Mutating a minibinder against a flavodoxin-like protein

The target is a flavodoxin-like protein from Bacillaceae.

Target sequence: MEISIIYTSKTGNTKEVAELIEEELKAQGHETTSVNIYNEPWNDHFVQRKQLIFFGSYTWGNGQLPEEMRRCLRSIIKEKRISLPDVAVFGTGEQMWPHYCRAVDEMAFHLSKITNVLGTLKIEQSPRGSQKHLPRLFVHQTLQEVERFVVNKS

Starting binder sequence: GIRERLVKIYFIEIEYPASEEVKKRLKRLAKEKGLAFTPPAGVEDGYEMVVLTLDERATKEEAEEILEELKEKFPDAEVELESHDIYIWEDV

Backbone model:
Amino acid sequence: MEISIIYTSKTGNTKEVAELIEEELKAQGHETTSVNIYNEPWNDHFVQRKQLIFFGSYTWGNGQLPEEMRRCLRSIIKEKRISLPDVAVFGTGEQMWPHYCRAVDEMAFHLSKITNVLGTLKIEQSPRGSQKHLPRLFVHQTLQEVERFVVNKS
Amino acid sequence: GIRERLVKIYFIEIEYPASEEVKKRLKRLAKEKGLAFTPPAGVEDGYEMVVLTLDERATKEEAEEILEELKEKFPDAEVELESHDIYIWEDV
């Protein structure tokens, strides 16, 4: 499949998750492209002719989606009205703060109005230690859900 | 243009002993009620979780009614009502 990973990462935690997701997708034989929109703008090529898109974001402060990802999703959904394939959502946060990984919930809310959100992943800080296996598990579970949708569409 | 408005969104987290039958029932219920259905990854072994999300027009009272219905229909599940302020986008 042609797959994009569109994420925002300020301190590198979300980038580490995105890199593990990309690594696993490539190991499964998928054509995978990623962009960290904290550092560079997204463009239509990341969403056009894709069979699956992963959206990723950190959560900070009062649990709001960072401005750059909010603008990206608003542009896709309301301004350009781009048709999206199935999607999956991931993010990082810290459990010591209220609103742990609420950016994941916010992305899922918006995306579920226009497409299928096949799964979510929330990671505390970084995907290390006891959480090291979670990005690979998330990829496998997401890909399994894609196969279920294909079978059910007859 | 597009205007942003901050709105309280309700969601219900349901954790249950892993079961394809329960998952199918929850997915069907979500479709009937017009709720978004998302399955989180990384849940404790032997359990599954789903999140049902109400739309921006839902009241707290409606969310509580759905919560109580879920508790009655899925007595082996842990069910929690949560809320989060989310920007919604309106045409102007």

All structures and outcomes here are computed rather than measured, so real binding may differ.

Trial 1. What happens when binder Trp89, on strand 4, is mutated to Phe? Prediction: The mutation is deleterious. Trp89 packs against target Arg70, Leu73, Arg74, Ile77, Lys78 and His110. Phe no longer reaches Ile77, and elsewhere binder Pro39 loses its backbone hydrogen bond with target Thr120. The smaller ring may fill this site less completely.

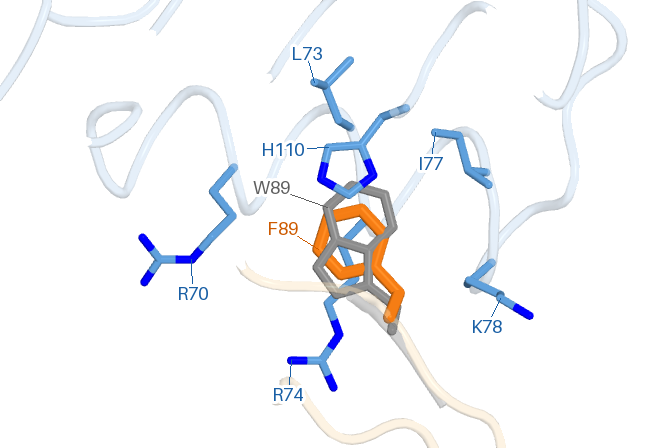
Binder Trp89 to Phe, with the old side chain in gray, the new one in orange, and target Arg70, Leu73, Arg74, Ile77, Lys78 and His110 in blue. The close-ups each come from a single predicted structure, whose polar contacts are dashed; only those that persist from model to model count as bonds in the text.

Trial 2. What if Trp89 to Phe comes with Ile14 to Val and His84 to Tyr? Prediction: Together they are expected to destabilize the complex. Phe89 misses target Arg70 as well as Ile77. Tyr84 still rests against target Arg102 but lacks the histidine's hydrogen bonds to that residue and the Gly63 backbone. Binder position 14 has no lasting contact either way.

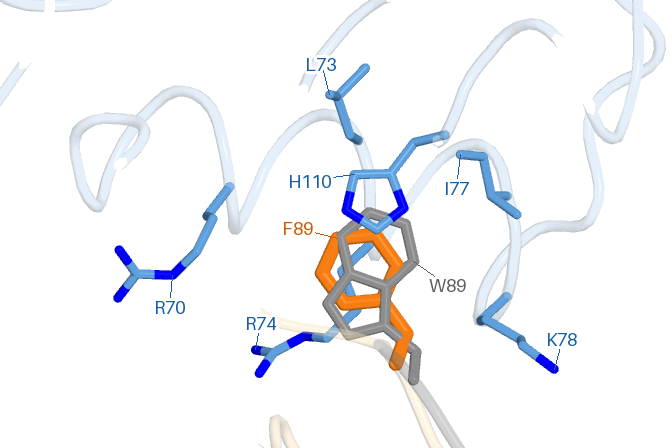
Binder Trp89 to Phe among target Arg70, Leu73, Arg74, Ile77, Lys78 and His110.

Trial 3. How does the binder fare with Glu20 to Gln, Glu56 to Lys and Ile86 to Val? Prediction: The combination is deleterious. Reversing the charge at loop position 56 removes a salt bridge to target Lys113. The shorter Val86 keeps target Glu106 and Phe109 but loses His110, while Gln20 only grazes target Arg148. Backbone hydrogen bonds to target Thr120 also disappear, and no single mutation can be blamed.

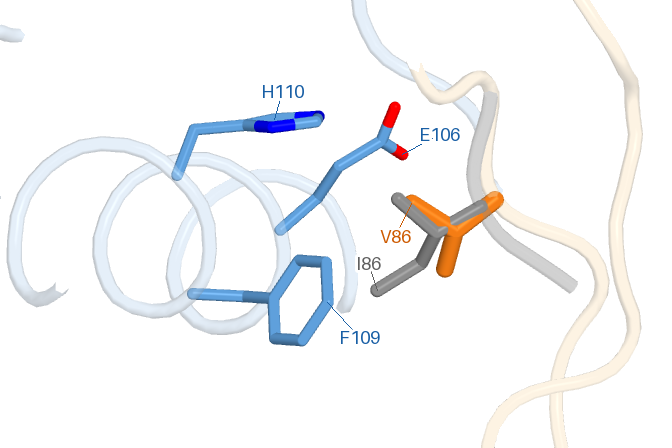
Binder Ile86 to Val beside target Glu106, Phe109 and His110.

Trial 4. What does Pro40 to Val do in a binder loop? Prediction: It is beneficial, and this variant becomes the parent sequence. Both residues only brush target Thr120, so the contacts do not explain the gain. Since binder Pro39 and Ala41 pair with the backbone of Thr120, removing a rigid proline between them might ease that pairing.

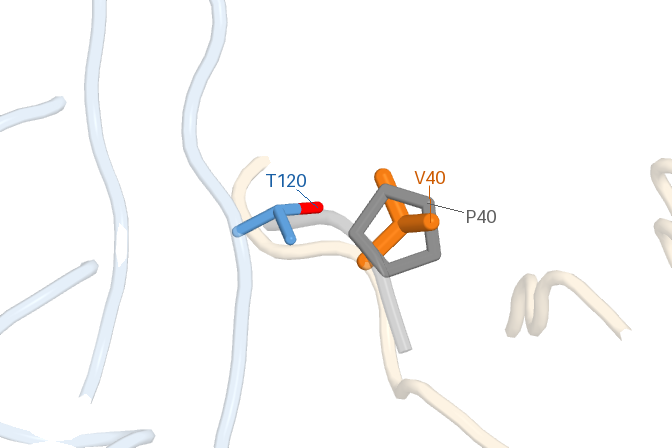
Binder Pro40 to Val near target Thr120.

Trial 5. What follows from Glu20 to Val in the binder's first helix? Prediction: The change is neutral and is not kept. In the new parent sequence, Glu20 forms a salt bridge with target Arg148, whereas Val makes no steady contact. That ion pair apparently adds little, as is common when water competes for the charges.

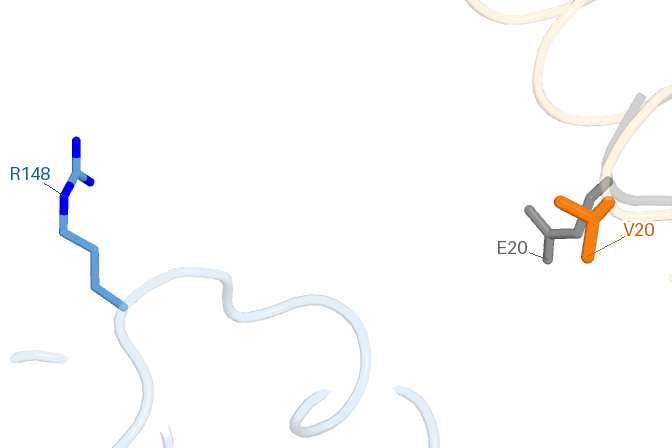
Binder Glu20 to Val near target Arg148.

Trial 6. How do Ile2 to Leu, Glu13 to Pro and Ile86 to Trp work together? Prediction: They are computed to destabilize the complex. Leu2 gains a backbone hydrogen bond to target Arg74 but loses Glu79, and Trp86 trades target His110 for Asp105. Binder Asp91 also loses its salt bridges to target Lys78 and Arg81. Pro13 gives up only a glancing contact with target Arg102, but proline lacks an amide hydrogen and may disturb strand 1.

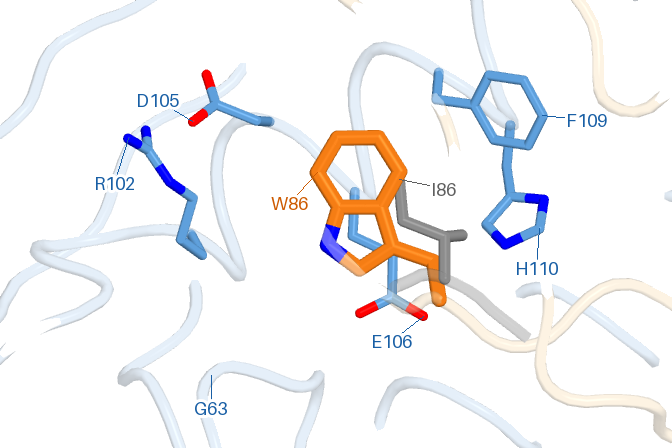
Binder Ile86 to Trp, with target residues including Asp105, Glu106, Phe109 and His110.

Trial 7. What is the effect of Ile9 to Tyr on strand 1? Prediction: The effect is neutral, so Ile9 stays. Either side chain lies against target Phe109, and Tyr adds a hydrogen bond to the backbone of target Asp105. The new bond may merely repay the cost of taking a hydroxyl out of water.

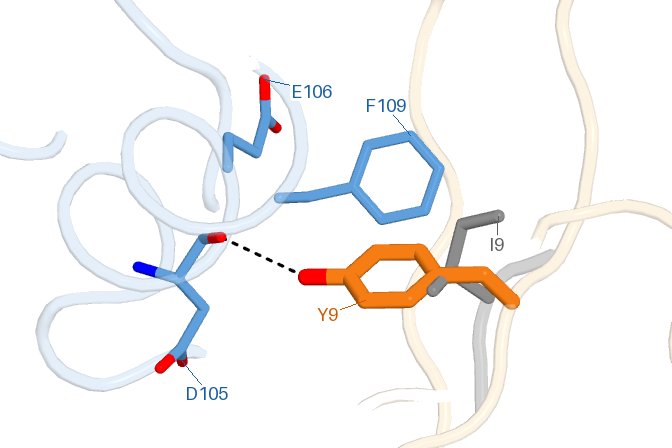
Binder Ile9 to Tyr beside target Asp105, Glu106 and Phe109.

Trial 8. What should we expect from Lys24 to Asn, Ala41 to Ser and His84 to Phe? Prediction: The set is neutral, and the parent sequence stands. Ser41 adds a hydrogen bond to target Gln141. Phe84 leaves target Gly63 and His99, keeps Arg102, and meets Asp105 and Glu106. Binder position 24 stays out of contact. These exchanges may cancel, or each may matter little.

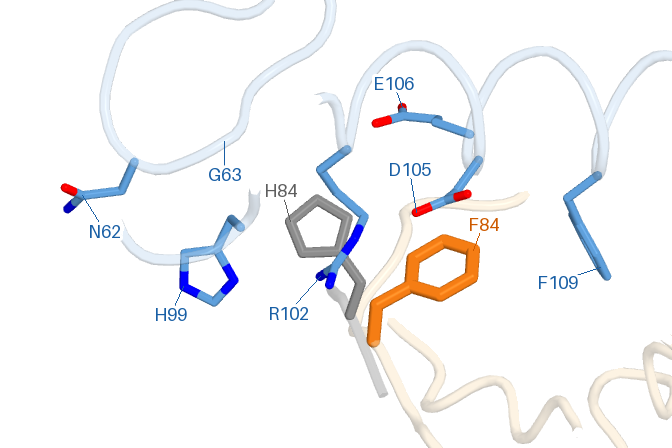
Binder His84 to Phe, with target residues including Gly63, His99, Arg102, Asp105 and Glu106.

Trial 9. And from Lys27 to Ile, Gly42 to Glu and Ile88 to Val? Prediction: Modelled stability is about the same, and none is kept. Where Gly42 made only faint contacts, Glu packs against target Leu121, Lys122 and Leu134 and hydrogen-bonds to the Lys122 backbone. Ile27 just reaches target Val151, and Val88 retains target Phe109. Binder Ile86 loses target His110, so that contact can go without a net penalty.

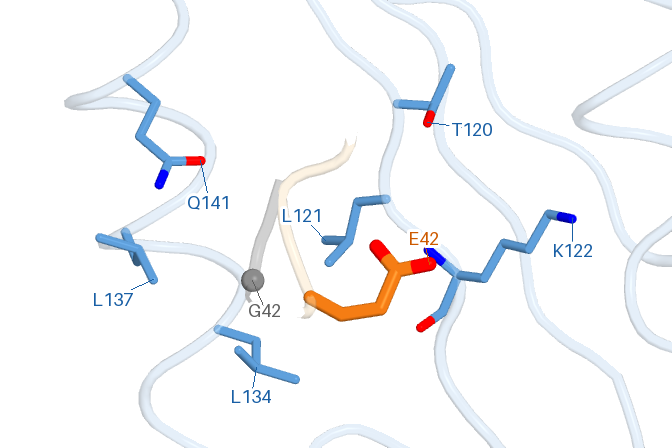
Binder Gly42 to Glu, with target residues including Leu121, Lys122 and Leu134.

Trial 10. How does an aromatic residue do, with Glu20 to Tyr? Prediction: It is neutral, and Glu20 remains. Like Val, Tyr gives up the salt bridge to target Arg148 and finds no stable contact in return, further evidence that this pair is dispensable.

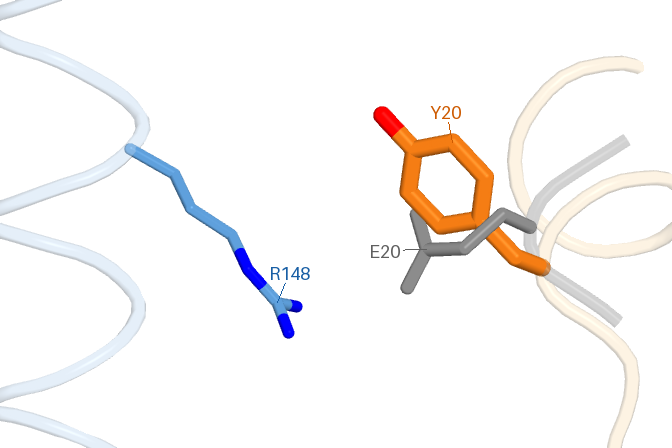
Binder Glu20 to Tyr near target Arg148.

Trial 11. What comes of Lys23 to Arg, Lys27 to Phe and Thr53 to Ile? Prediction: They are expected to stabilize the complex, and all three enter the parent sequence. In helix 1, Arg23 preserves the salt bridge to target Glu145 and packs against Arg148 despite their like charges. Lys27 had no steady partner, but Phe lies against target Phe149, Asn152 and Lys153. On strand 3, Thr53 hardly met target Phe109, while Ile packs against both it and Ala108. Binder Phe37 and Pro39 also gain contact with target Phe149. Burying more nonpolar surface probably helps, though each mutation's share is unknown.

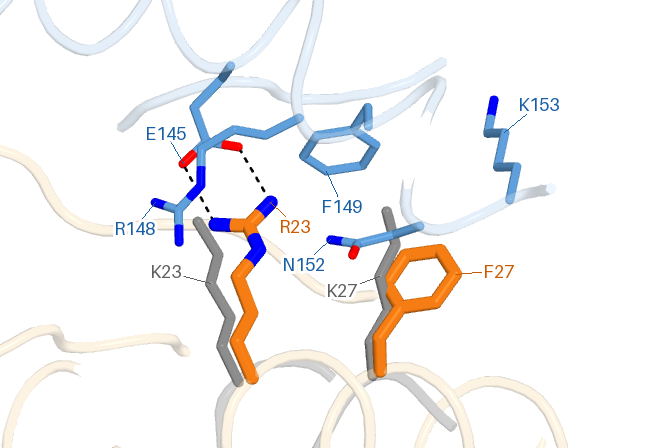
Binder Lys23 to Arg and Lys27 to Phe beside target Glu145, Arg148, Phe149, Asn152 and Lys153.

Trial 12. What does Ala41 to Ser do on its own? Prediction: It is neutral and is not carried forward. Ser keeps the backbone pairing with target Thr120 and the packing against Phe138, and again hydrogen-bonds to Gln141. As with binder Tyr9, an added hydrogen bond brings no clear gain.

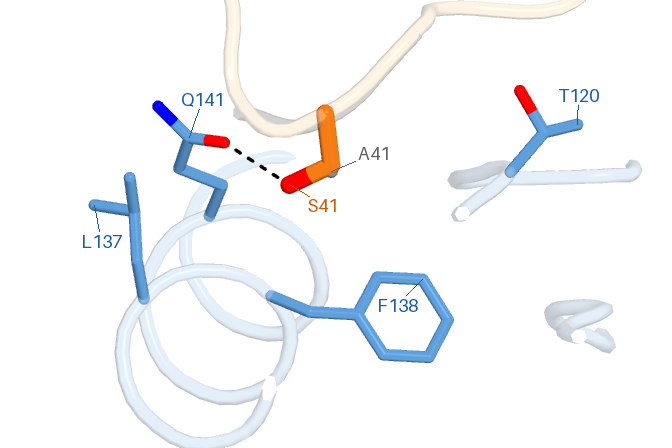
Binder Ala41 to Ser among target Thr120, Leu137, Phe138 and Gln141.

Trial 13. How does strand 4 respond to Tyr87 to Gln? Prediction: Computed stability hardly changes, and Tyr87 stays. The ring's packing against target Gln64 and Arg70 is lost, but the hydrogen bond from the binder backbone to target His110 survives. This position may contribute mainly through its backbone.

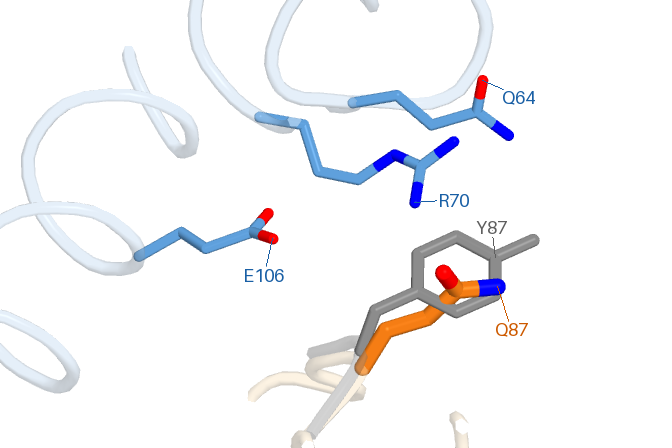
Binder Tyr87 to Gln near target Gln64, Arg70 and Glu106.

Trial 14. What happens with Arg23 to Lys, Lys24 to Asn and Trp89 to Phe? Prediction: The trio is neutral, leaving the parent sequence unchanged. Lys23 makes the same contacts as Arg, hinting that arginine was not essential in trial 11. Asn24 gains a hydrogen bond to target Arg148, and Phe89 again loses target Ile77. The cost seen in trial 1 may be offset by the other mutations or cushioned by the broader interface.

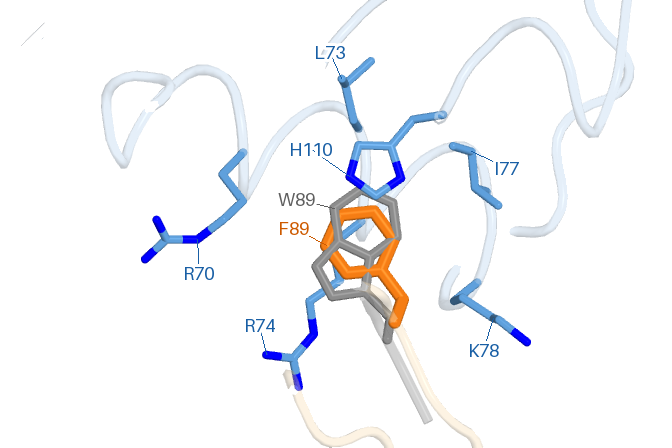
Binder Trp89 to Phe beside target Arg70, Leu73, Arg74, Ile77, Lys78 and His110.

Trial 15. What about His84 to Val? Prediction: This mutation is neutral, so His84 remains. The histidine now both packs against and hydrogen-bonds to target Arg102 and Asp105. Val keeps only the packing, which appears to be enough.

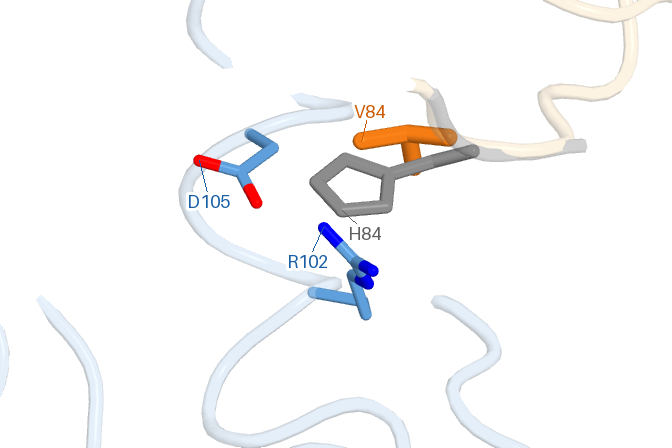
Binder His84 to Val beside target Arg102 and Asp105.

Trial 16. Where do Glu4 to Ile, Glu48 to Tyr and Tyr87 to Leu lead? Prediction: The result is neutral, and none is adopted. Ile4 forfeits salt bridges to target Arg70 and Arg74, and Tyr48 the one to target Arg148. Leu87 keeps its packing against target Arg70 and its backbone bond to His110. These salt bridges, too, seem expendable.

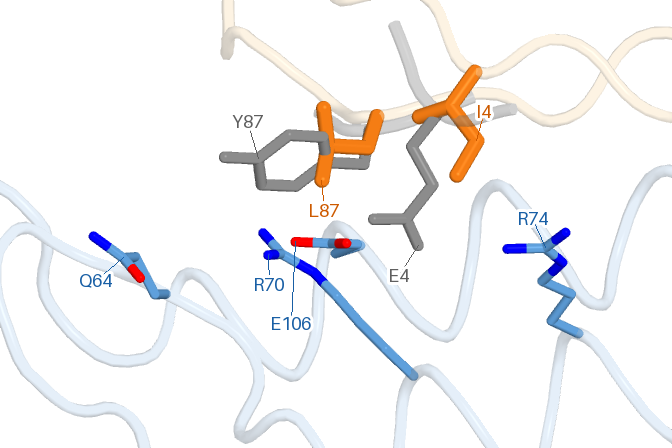
Binder Tyr87 to Leu and Glu4 to Ile near target Gln64, Arg70, Arg74 and Glu106.

Trial 17. What results from Glu4 to Met, Phe11 to Val and Phe37 to Met? Prediction: The combination is deleterious and is dropped. Met4 stays against target Arg70 without the salt bridges, Val11 loses target Asp105, and Met37 only skims target Phe149, where Phe had packed. Because losing binder Glu4 was tolerated in trial 16, the missing rings are likelier causes, through either the interface or the binder's own fold.

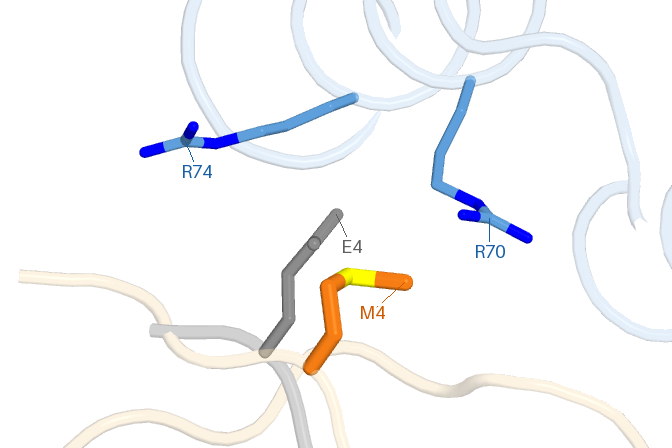
Binder Glu4 to Met near target Arg70 and Arg74.

The best design is that of trial 11, carrying Lys23 to Arg, Lys27 to Phe, Pro40 to Val and Thr53 to Ile. It is predicted to be far better than the start, with a confidently modelled interface.

Final binder sequence: GIRERLVKIYFIEIEYPASEEVRKRLFRLAKEKGLAFTPVAGVEDGYEMVVLILDERATKEEAEEILEELKEKFPDAEVELESHDIYIWEDV

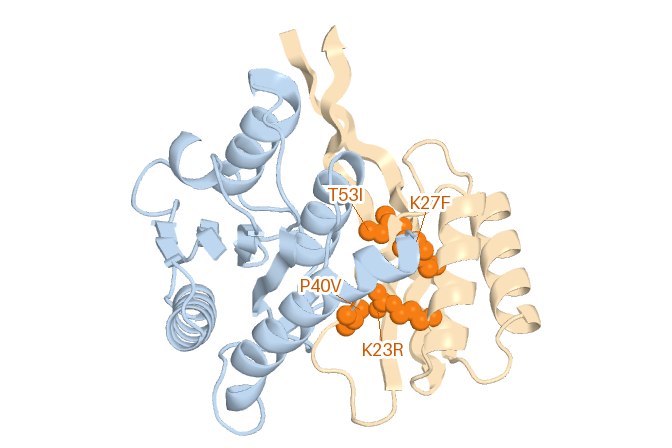
The whole final complex, with the target in pale blue, the binder in pale orange and side chains that differ from the start as orange spheres.

What, then, does this target want? The predictions favor nonpolar packing around two of its phenylalanines: binder Ile9, Ile53, Ile86 and Ile88 meet target Phe109, while binder Phe27, Phe37 and Pro39 meet target Phe149. They favor a large aromatic at binder position 89, where Trp reaches target Ile77, and Val over Pro at binder position 40, within the stretch that pairs with the backbone of target Thr120. Either Arg or Lys at binder position 23 can partner target Glu145, and binder positions 20, 84 and 87 accept varied side chains.

The predictions give little reward for extra hydrogen bonds or for salt bridges to target Arg70, Arg74 and Arg148. On the evidence of combined mutations only, they argue against resizing binder Ile86, placing proline in strand 1, reversing the charge of binder Glu56 opposite target Lys113, and removing the rings of binder Phe11 and Phe37.